How does a binder grip a surface that mixes aromatic rings with charged side chains? Rings reward close nonpolar packing, while charges shed their water at a cost unless a partner awaits them. The target here is a bacterial DUF5655 domain-containing protein, and the binder is a nanobody.

Target sequence: MPTASNKMIGDFSGKPASAAMYTAIESYVMSLGAVTKHLTAQVSFSVNRKFLWVWAYEKTADGTLFLNVRLDRSMEDPHFHRVDQVSANRWNHHVVVKTMEAAESGWLRDLIRAGHEFAAQ

Starting nanobody: EVQLVESGGGLVQPGGSLRLSCTTSTSLSSIFVVGWYRQAPGKQRELVASILNFGDTHYADSMKGRFTISRDNARNTVFLEMNNLTTEDTAVYYCNAVVITLDLIEEEYWGQGTQVTVSS

Folding the sequences together gives this model.
Amino acid sequence: MPTASNKMIGDFSGKPASAAMYTAIESYVMSLGAVTKHLTAQVSFSVNRKFLWVWAYEKTADGTLFLNVRLDRSMEDPHFHRVDQVSANRWNHHVVVKTMEAAESGWLRDLIRAGHEFAAQ
Amino acid sequence: EVQLVESGGGLVQPGGSLRLSCTTSTSLSSIFVVGWYRQAPGKQRELVASILNFGDTHYADSMKGRFTISRDNARNTVFLEMNNLTTEDTAVYYCNAVVITLDLIEEEYWGQGTQVTVSS
Repeated sequence: MPTASNKMIGDFSGKPASAAMYTAIESYVMSLGAVTKHLTAQVSFSVNRKFLWVWAYEKTADGTLFLNVRLDRSMEDPHFHRVDQVSANRWNHHVVVKTMEAAESGWLRDLIRAGHEFAAQ
Repeated sequence: EVQLVESGGGLVQPGGSLRLSCTTSTSLSSIFVVGWYRQAPGKQRELVASILNFGDTHYADSMKGRFTISRDNARNTVFLEMNNLTTEDTAVYYCNAVVITLDLIEEEYWGQGTQVTVSS
């Protein structure tokens, strides 16, 4: 197991459903190749640049997981709870995941793969 | 930087009600979560309720059914409605905001607090 920050440990403490969803997402992300995992206040993933952030929030109920996927374009989709422009060519796409079905969904995997392709450029 | 101003505290009899307000200096939609915490004398600060920017709420188990958190985006204000108050609810109540920056850094801000006193 990689060493987690005290913040990250606290955020997942007592949250087995969130941890299970995280593990499923991590497994998929790492399968895409050339991915580096970073353990800071959130877990993040990079190739040549960071593209995915994953975190739980300590003050929410178990079974909620927060993601941000960075792309070089904005997307509109009902699954995003927020899309923010970071700079001229960078957008953050925030997703709230509340079920294992969503965590393993083709839609989320396609989004993560798009982030991976962006990060590999 | 987010500034938070609490109001609505005061003295109330047991069984009474109060509505606390927390007005934020920035848009509520830009704040990841707003929470109400309280601290009674000699006790640790504890979460009372929180509301996420997409509307989901969370309550500490001891407050369920008596307290309601809500938000008014037009006025940048989060409310805590407290009903059926007892002397054990006497505390300073603090508003807290967590902002997640575009670089995914969590920034935490606190208000100065408002006193709630429940006494006969």

All structures and binding effects are computed estimates, untested by experiment. Numbering runs sequentially along each chain, not by an antibody scheme. Mutations are always in the binder, and each trial is compared with the best design so far.

## Trial 1

Problem: Leu104, in CDR3, packs against target Trp53 and Trp55, and its backbone hydrogen-bonds to target Gln42. What does Leu104 to Phe do?

Solution: The predicted effect is negative. No reliable pose emerges, perhaps because the rigid ring fits poorly here.

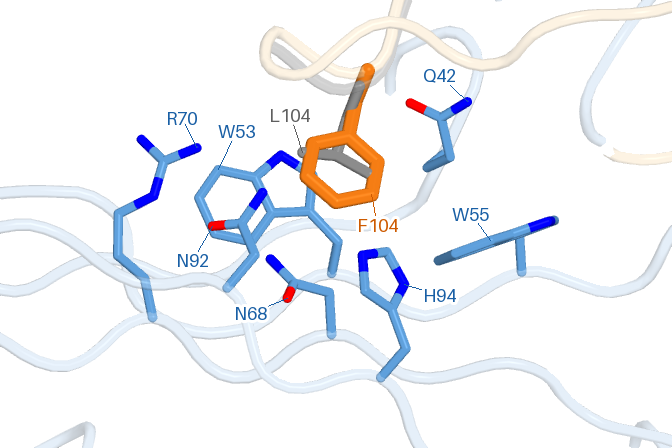
Leu104 to Phe near target Gln42, Trp53 and Trp55, with the old side chain gray, the new one orange and target residues blue. These views use one predicted model apiece and draw its polar contacts as dashes; the description keeps to bonds found in a majority of the models.

## Trial 2

Problem: Asn53, in CDR2, only grazes target His81 and Arg82. How does Asn53 to Ser fare?

Solution: It is computed to be favorable and is kept. Ser53 hydrogen-bonds to His81, probably because its short side chain places the hydroxyl well. Binder Ser50 also gains a hydrogen bond to the backbone of target Lys59.

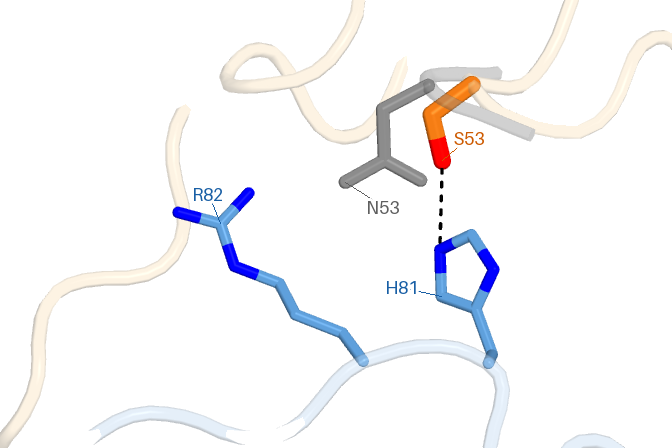
Asn53 to Ser beside target His81 and Arg82.

## Trial 3

Problem: Asp56 in CDR2 and Glu106 in CDR3 form salt bridges with target Lys98 and Lys7, respectively. What follows from Asp56 to Gln with Glu106 to Tyr?

Solution: The predicted effect is strongly negative. Gln56 hydrogen-bonds to target Thr64, and Tyr106 lies against target Ser5, Lys7, Met8 and Tyr57. These contacts apparently cannot repay the loss of both original bridges and of binder Leu102's backbone hydrogen bonds.

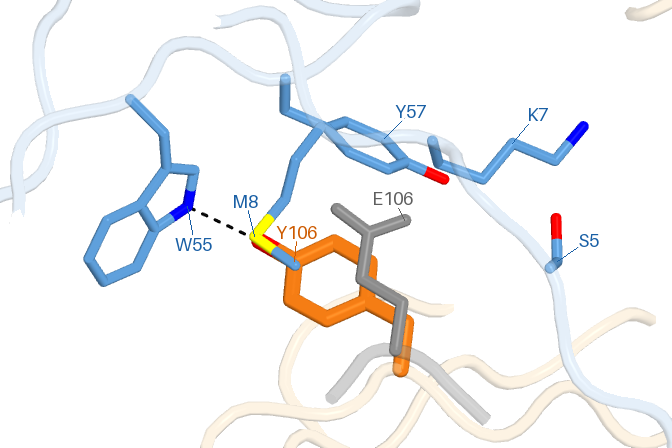
Glu106 to Tyr among target Ser5, Lys7, Met8, Trp55 and Tyr57.

## Trial 4

Problem: Leu52, in CDR2, rests on target Thr60 and Phe66. Does Leu52 to Met matter?

Solution: The predicted effect is neutral, so Leu stays. Met keeps both contacts and reaches target Tyr57, suggesting that either hydrophobic chain serves.

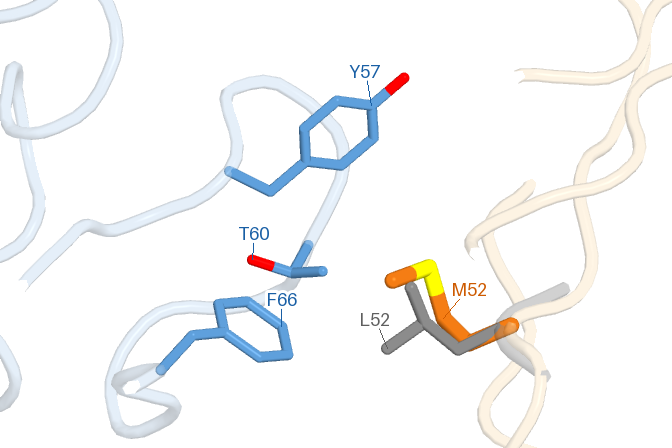
Leu52 to Met with target Tyr57, Thr60 and Phe66.

## Trial 5

Problem: Ser50, in CDR2, bonds to the backbone of target Lys59, while Val98, in CDR3, brushes target Tyr57. What about Ser50 to Trp with Val98 to Met?

Solution: The pair is computed to be highly unfavorable, with no dependable pose. Trp removes the hydroxyl and may crowd Lys59, though Met could also contribute.

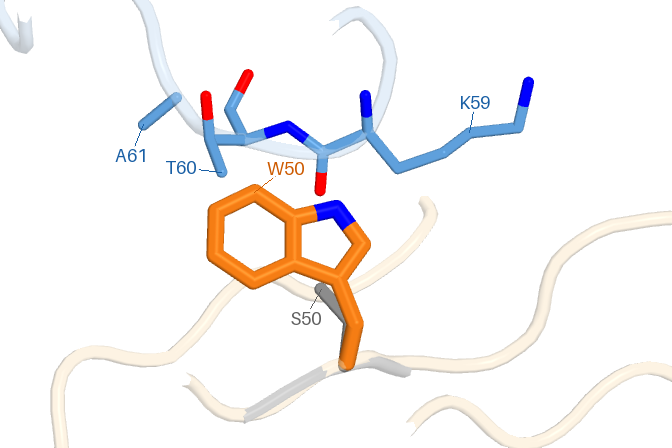
Ser50 to Trp, laid onto the earlier design's pose, near target Lys59, Thr60 and Ala61.

## Trial 6

Problem: In CDR3, Leu102 touches target Asp84 and bonds through its backbone to target Arg70 and Asn92. Leu104 meets target Trp53, Trp55 and Asn68. What do Leu102 to Arg and Leu104 to Glu bring?

Solution: A strongly negative effect is predicted, and the pose is uncertain. Burying charges where leucines sat is probably costly.

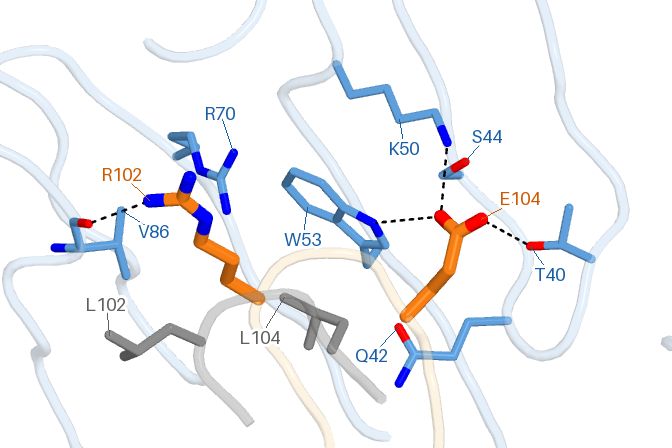
Leu102 to Arg and Leu104 to Glu near target Gln42, Trp53, Arg70 and Val86.

## Trial 7

Problem: Leu102 sits against target Asp84. What happens with Leu102 to Tyr alone?

Solution: This is computed to be unfavorable. The backbone bonds survive and the ring meets target Val86 instead, but binder Leu52 leaves target Phe66. The larger residue may disturb the fit across the interface.

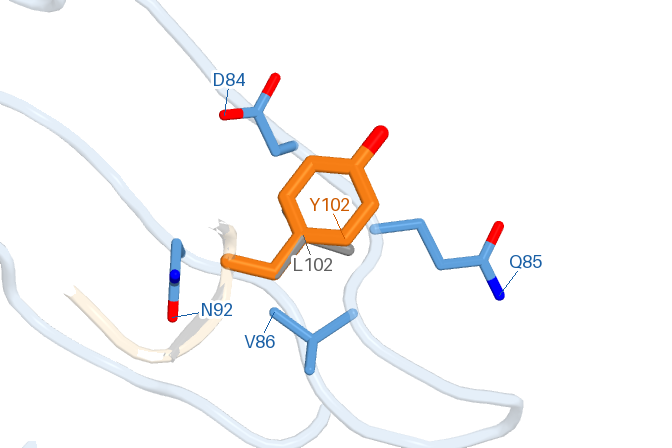
Leu102 to Tyr with target Asp84, Val86 and Asn92.

## Trial 8

Problem: Phe32, in CDR1, contacts target Tyr57 and Phe66. Phe54, in CDR2, covers target Phe66, His81 and Val96. How do Phe32 to Trp and Phe54 to Leu fare?

Solution: Their predicted effect is strongly negative. Trp32 touches more residues, but Leu54 retains only His81, and binder Leu104 loses target Trp55. Added contacts at one spot seem not to offset looser packing elsewhere.

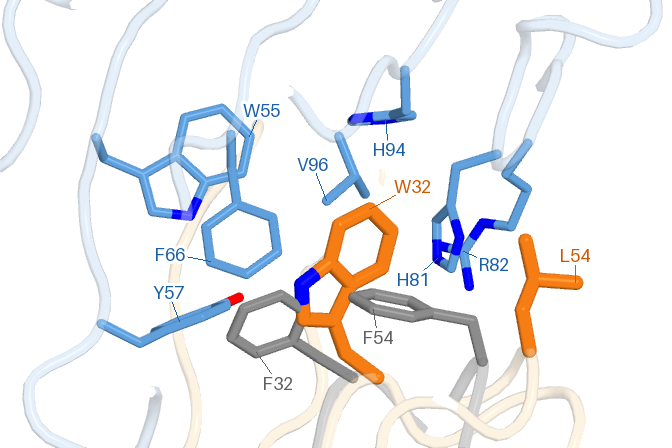
Phe32 to Trp and Phe54 to Leu around target Tyr57, Phe66, His81 and Val96.

## Trial 9

Problem: Ser53 hydrogen-bonds to target His81, which Phe54 also touches. What comes of Ser53 to Ile with Phe54 to Leu?

Solution: The combination is computed to be unfavorable. Ile53 rests on His81 but cannot hydrogen-bond through its side chain, and Leu54 again misses target Phe66. Either loss could be responsible.

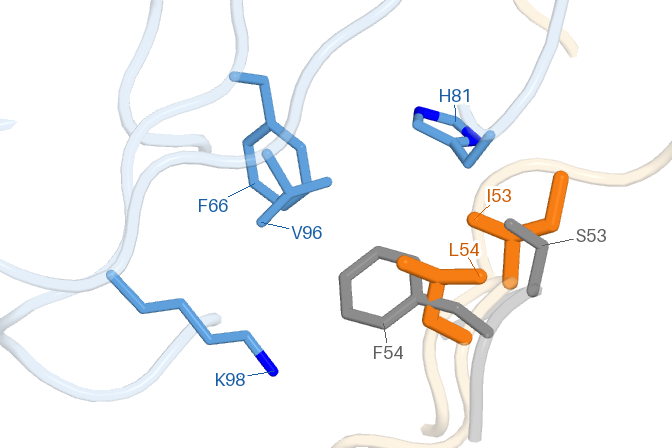
Ser53 to Ile and Phe54 to Leu near target Phe66, His81 and Val96.

## Trial 10

Problem: In CDR3, Ile105 has no lasting target contact, while Glu106 pairs with target Lys7 and lies near target Asp11. What do Ile105 to Gly and Glu106 to Arg do?

Solution: The predicted effect is positive, and both are carried forward. Arg106 forms a salt bridge with Asp11 and a hydrogen bond to the backbone of target Ala56, plausibly outweighing repulsion from Lys7. Gly105 makes no steady contact but may let the loop adjust; their shares cannot be separated.

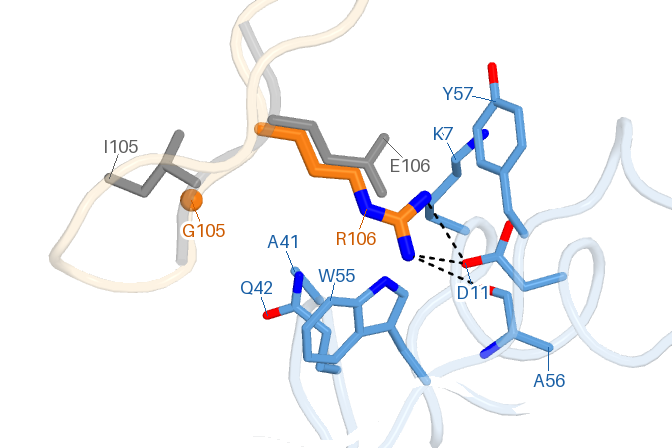
Ile105 to Gly and Glu106 to Arg near target Lys7, Asp11 and Ala56.

## Trial 11

Problem: Asp56 pairs with target Lys98, and Leu102 contacts target Arg70, Asp84 and Asn92. What about Asp56 to Gly with Leu102 to Ile?

Solution: These are computed to be very unfavorable, leaving no trustworthy pose. Gly cannot form the salt bridge, and Ile's branch near the backbone may strain CDR3.

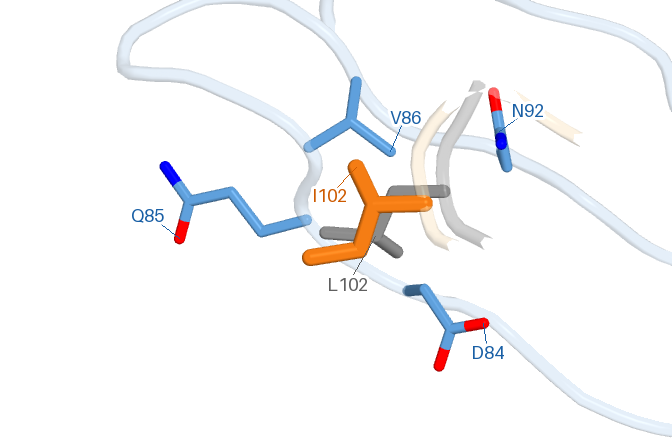
Leu102 to Ile beside target Asp84, Val86 and Asn92.

## Trial 12

Problem: Leu104 lies against target Trp53, Trp55 and Asn68. What does Leu104 to Val change?

Solution: The predicted effect is about neutral, and Leu remains. The pose shifts, leaving Val104 just grazing target Ala41. Binder Thr101 now bonds to target Gln42 and Leu102 reaches Trp53, perhaps compensating for contacts lost around target Lys59.

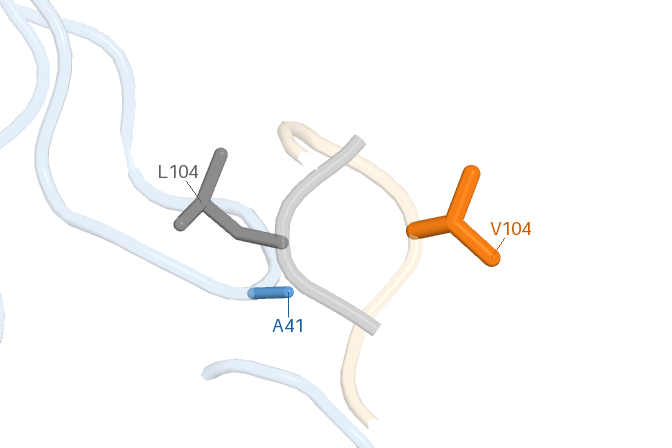
Leu104 to Val near target Ala41, with the old binder laid onto the new pose.

## Trial 13

Problem: Val33, in CDR1, touches target Tyr57. How does Val33 to Ala fare?

Solution: The computed effect is negligible, so Val is retained. Ala still reaches Tyr57 and binder Leu52 joins it, possibly making up for the smaller side chain.

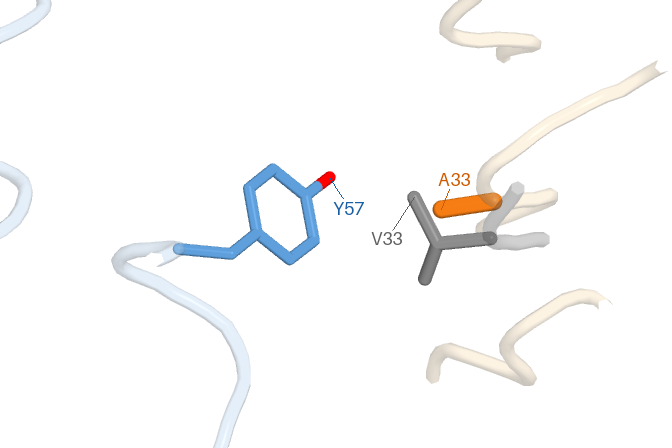
Val33 to Ala against target Tyr57.

## Trial 14

Problem: Ile100, in CDR3, leans on target Trp55, and Arg106 engages target Asp11 and Ala56. What follows from Ile100 to Thr with Arg106 to Ser?

Solution: A negative effect is predicted. Thr100 keeps Trp55, but Ser106 finds no steady partner, and the pose shifts, losing contacts with target Lys59. Arg106 may have been an anchor, though Thr could share the blame.

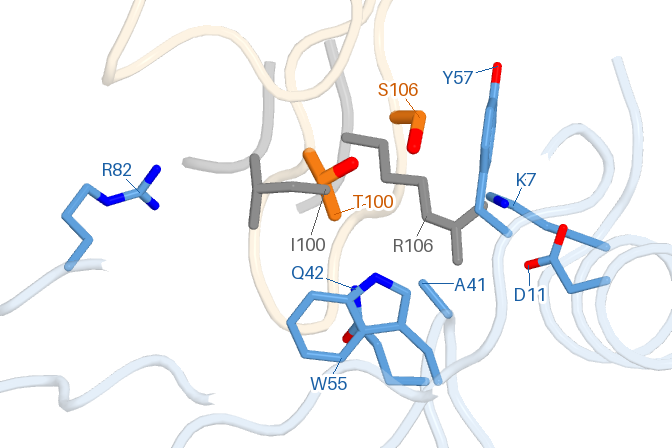
Ile100 to Thr and Arg106 to Ser near target Lys7, Asp11 and Trp55.

## Trial 15

Problem: Leu104 still contacts target Trp53, Trp55 and Asn68. With Ser53, Gly105 and Arg106 now in the binder, what does Leu104 to Phe do?

Solution: It is computed to be strongly unfavorable. Phe keeps those contacts and adds target His94, but binder Ile100 loses Trp55 and binder Leu52 loses target Phe66. The ring may wedge other parts of the interface apart.

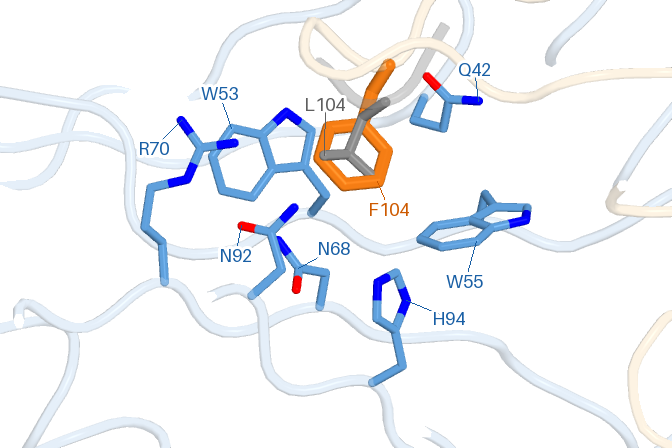
Leu104 to Phe among target Trp53, Trp55, Asn68 and His94.

## Trial 16

Problem: Val33 meets target Tyr57, and His58, in CDR2, lies along target Lys59 and Thr60. What do Val33 to Ile and His58 to Tyr bring?

Solution: The pair is computed to be favorable and is kept. Ile33 stays on Tyr57, while Tyr58 extends to target Ala61. Both may fill space more snugly, but neither can be credited alone.

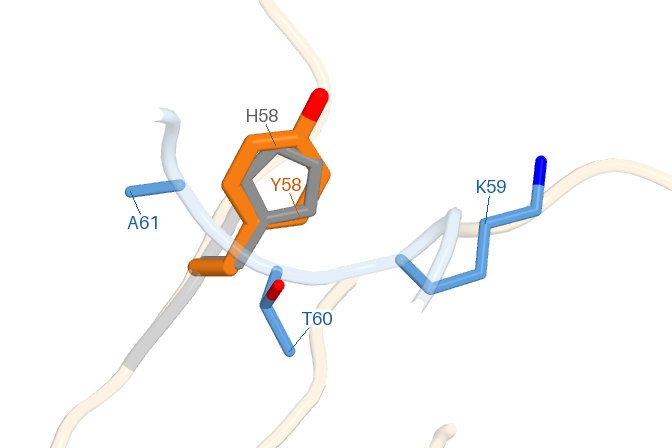
His58 to Tyr along target Lys59, Thr60 and Ala61.

## Trial 17

Problem: Leu104 packs on the two target tryptophans and bonds to target Gln42. What about its isomer, Leu104 to Ile?

Solution: The predicted effect is negative. The pose shifts, Ile104 merely brushes target Ala41, and contacts with target Lys59 disappear. Branching near the backbone may disfavor the original pose, but the contacts do not explain why Ile fares worse than Val.

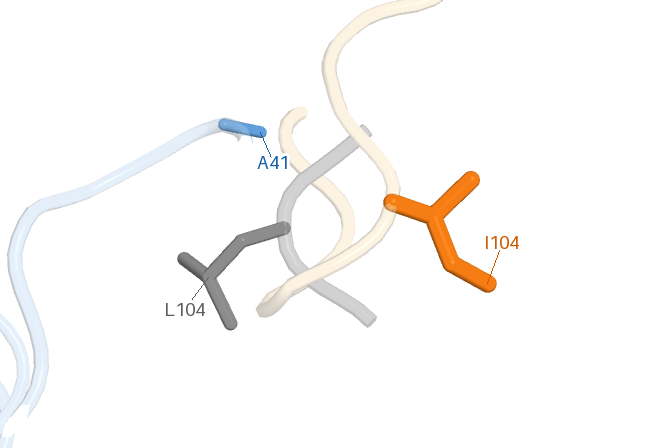
Leu104 to Ile near target Ala41, with the old binder laid onto the new pose.

## Trial 18

Problem: Phe32 rests on target Tyr57 and Phe66, and Asp56 pairs with target Lys98. How do Phe32 to Tyr and Asp56 to Asn fare?

Solution: Their predicted effect is strongly negative, and no convincing pose results. A buried hydroxyl, the lost charge or both could be the cause.

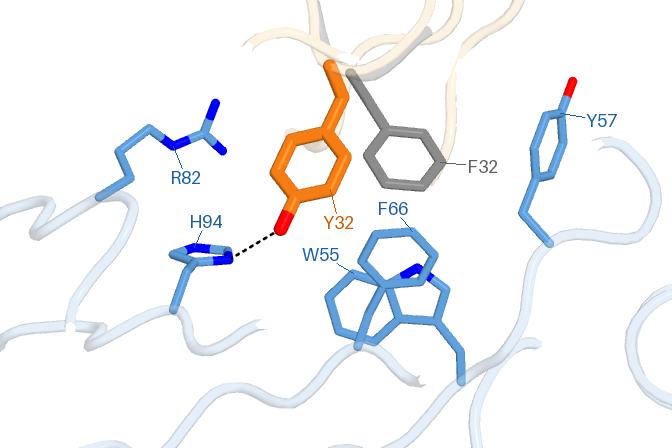
Phe32 to Tyr near target Trp55, Tyr57 and Phe66.

## What this target wants

The best design overall comes from trial 16 and carries Val33 to Ile, Asn53 to Ser, His58 to Tyr, Ile105 to Gly and Glu106 to Arg. It is computed to be far more favorable than the start, with moderate confidence in its interface.

Final nanobody: EVQLVESGGGLVQPGGSLRLSCTTSTSLSSIFIVGWYRQAPGKQRELVASILSFGDTYYADSMKGRFTISRDNARNTVFLEMNNLTTEDTAVYYCNAVVITLDLGREEYWGQGTQVTVSS

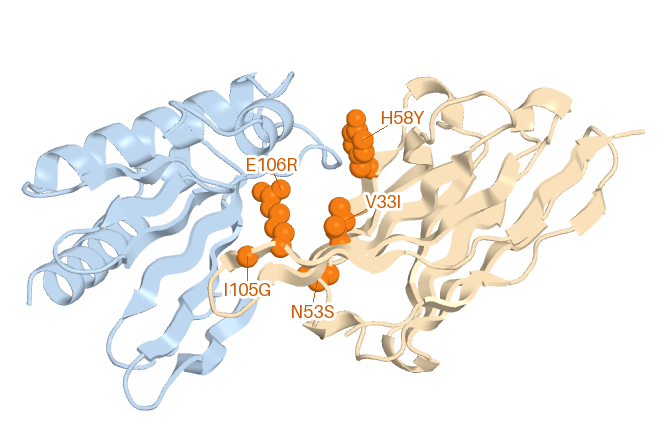
The final complex, with the target pale blue, the binder pale orange and side chains that differ from the start as orange spheres.

The predictions favor a hydrophobic center: binder Phe32, Ile33, Leu52 and Phe54 over target Tyr57, Phe66 and Val96, and binder Ile100 and Leu104 against the target's tryptophans. Positions 33 and 52 tolerate some variation. Leucine suits 102 and 104, whose backbones bond to target Arg70, Asn92 and Gln42.

Around that center, the models favor small hydroxyls at binder positions 50 and 53 for the target's Lys59 backbone and His81, and Tyr58 along target residues 59 to 61. They also favor Asp56 facing target Lys98, and Arg106, following Gly105, facing target Asp11. Apart from Ser53, these preferences rest on paired mutations.

The predictions argue against aromatic rings at 102 or 104, Ile at 104, charging both leucine positions, and probably removing the charge at 56. Above all, they disfavor adding local contacts at the expense of packing elsewhere.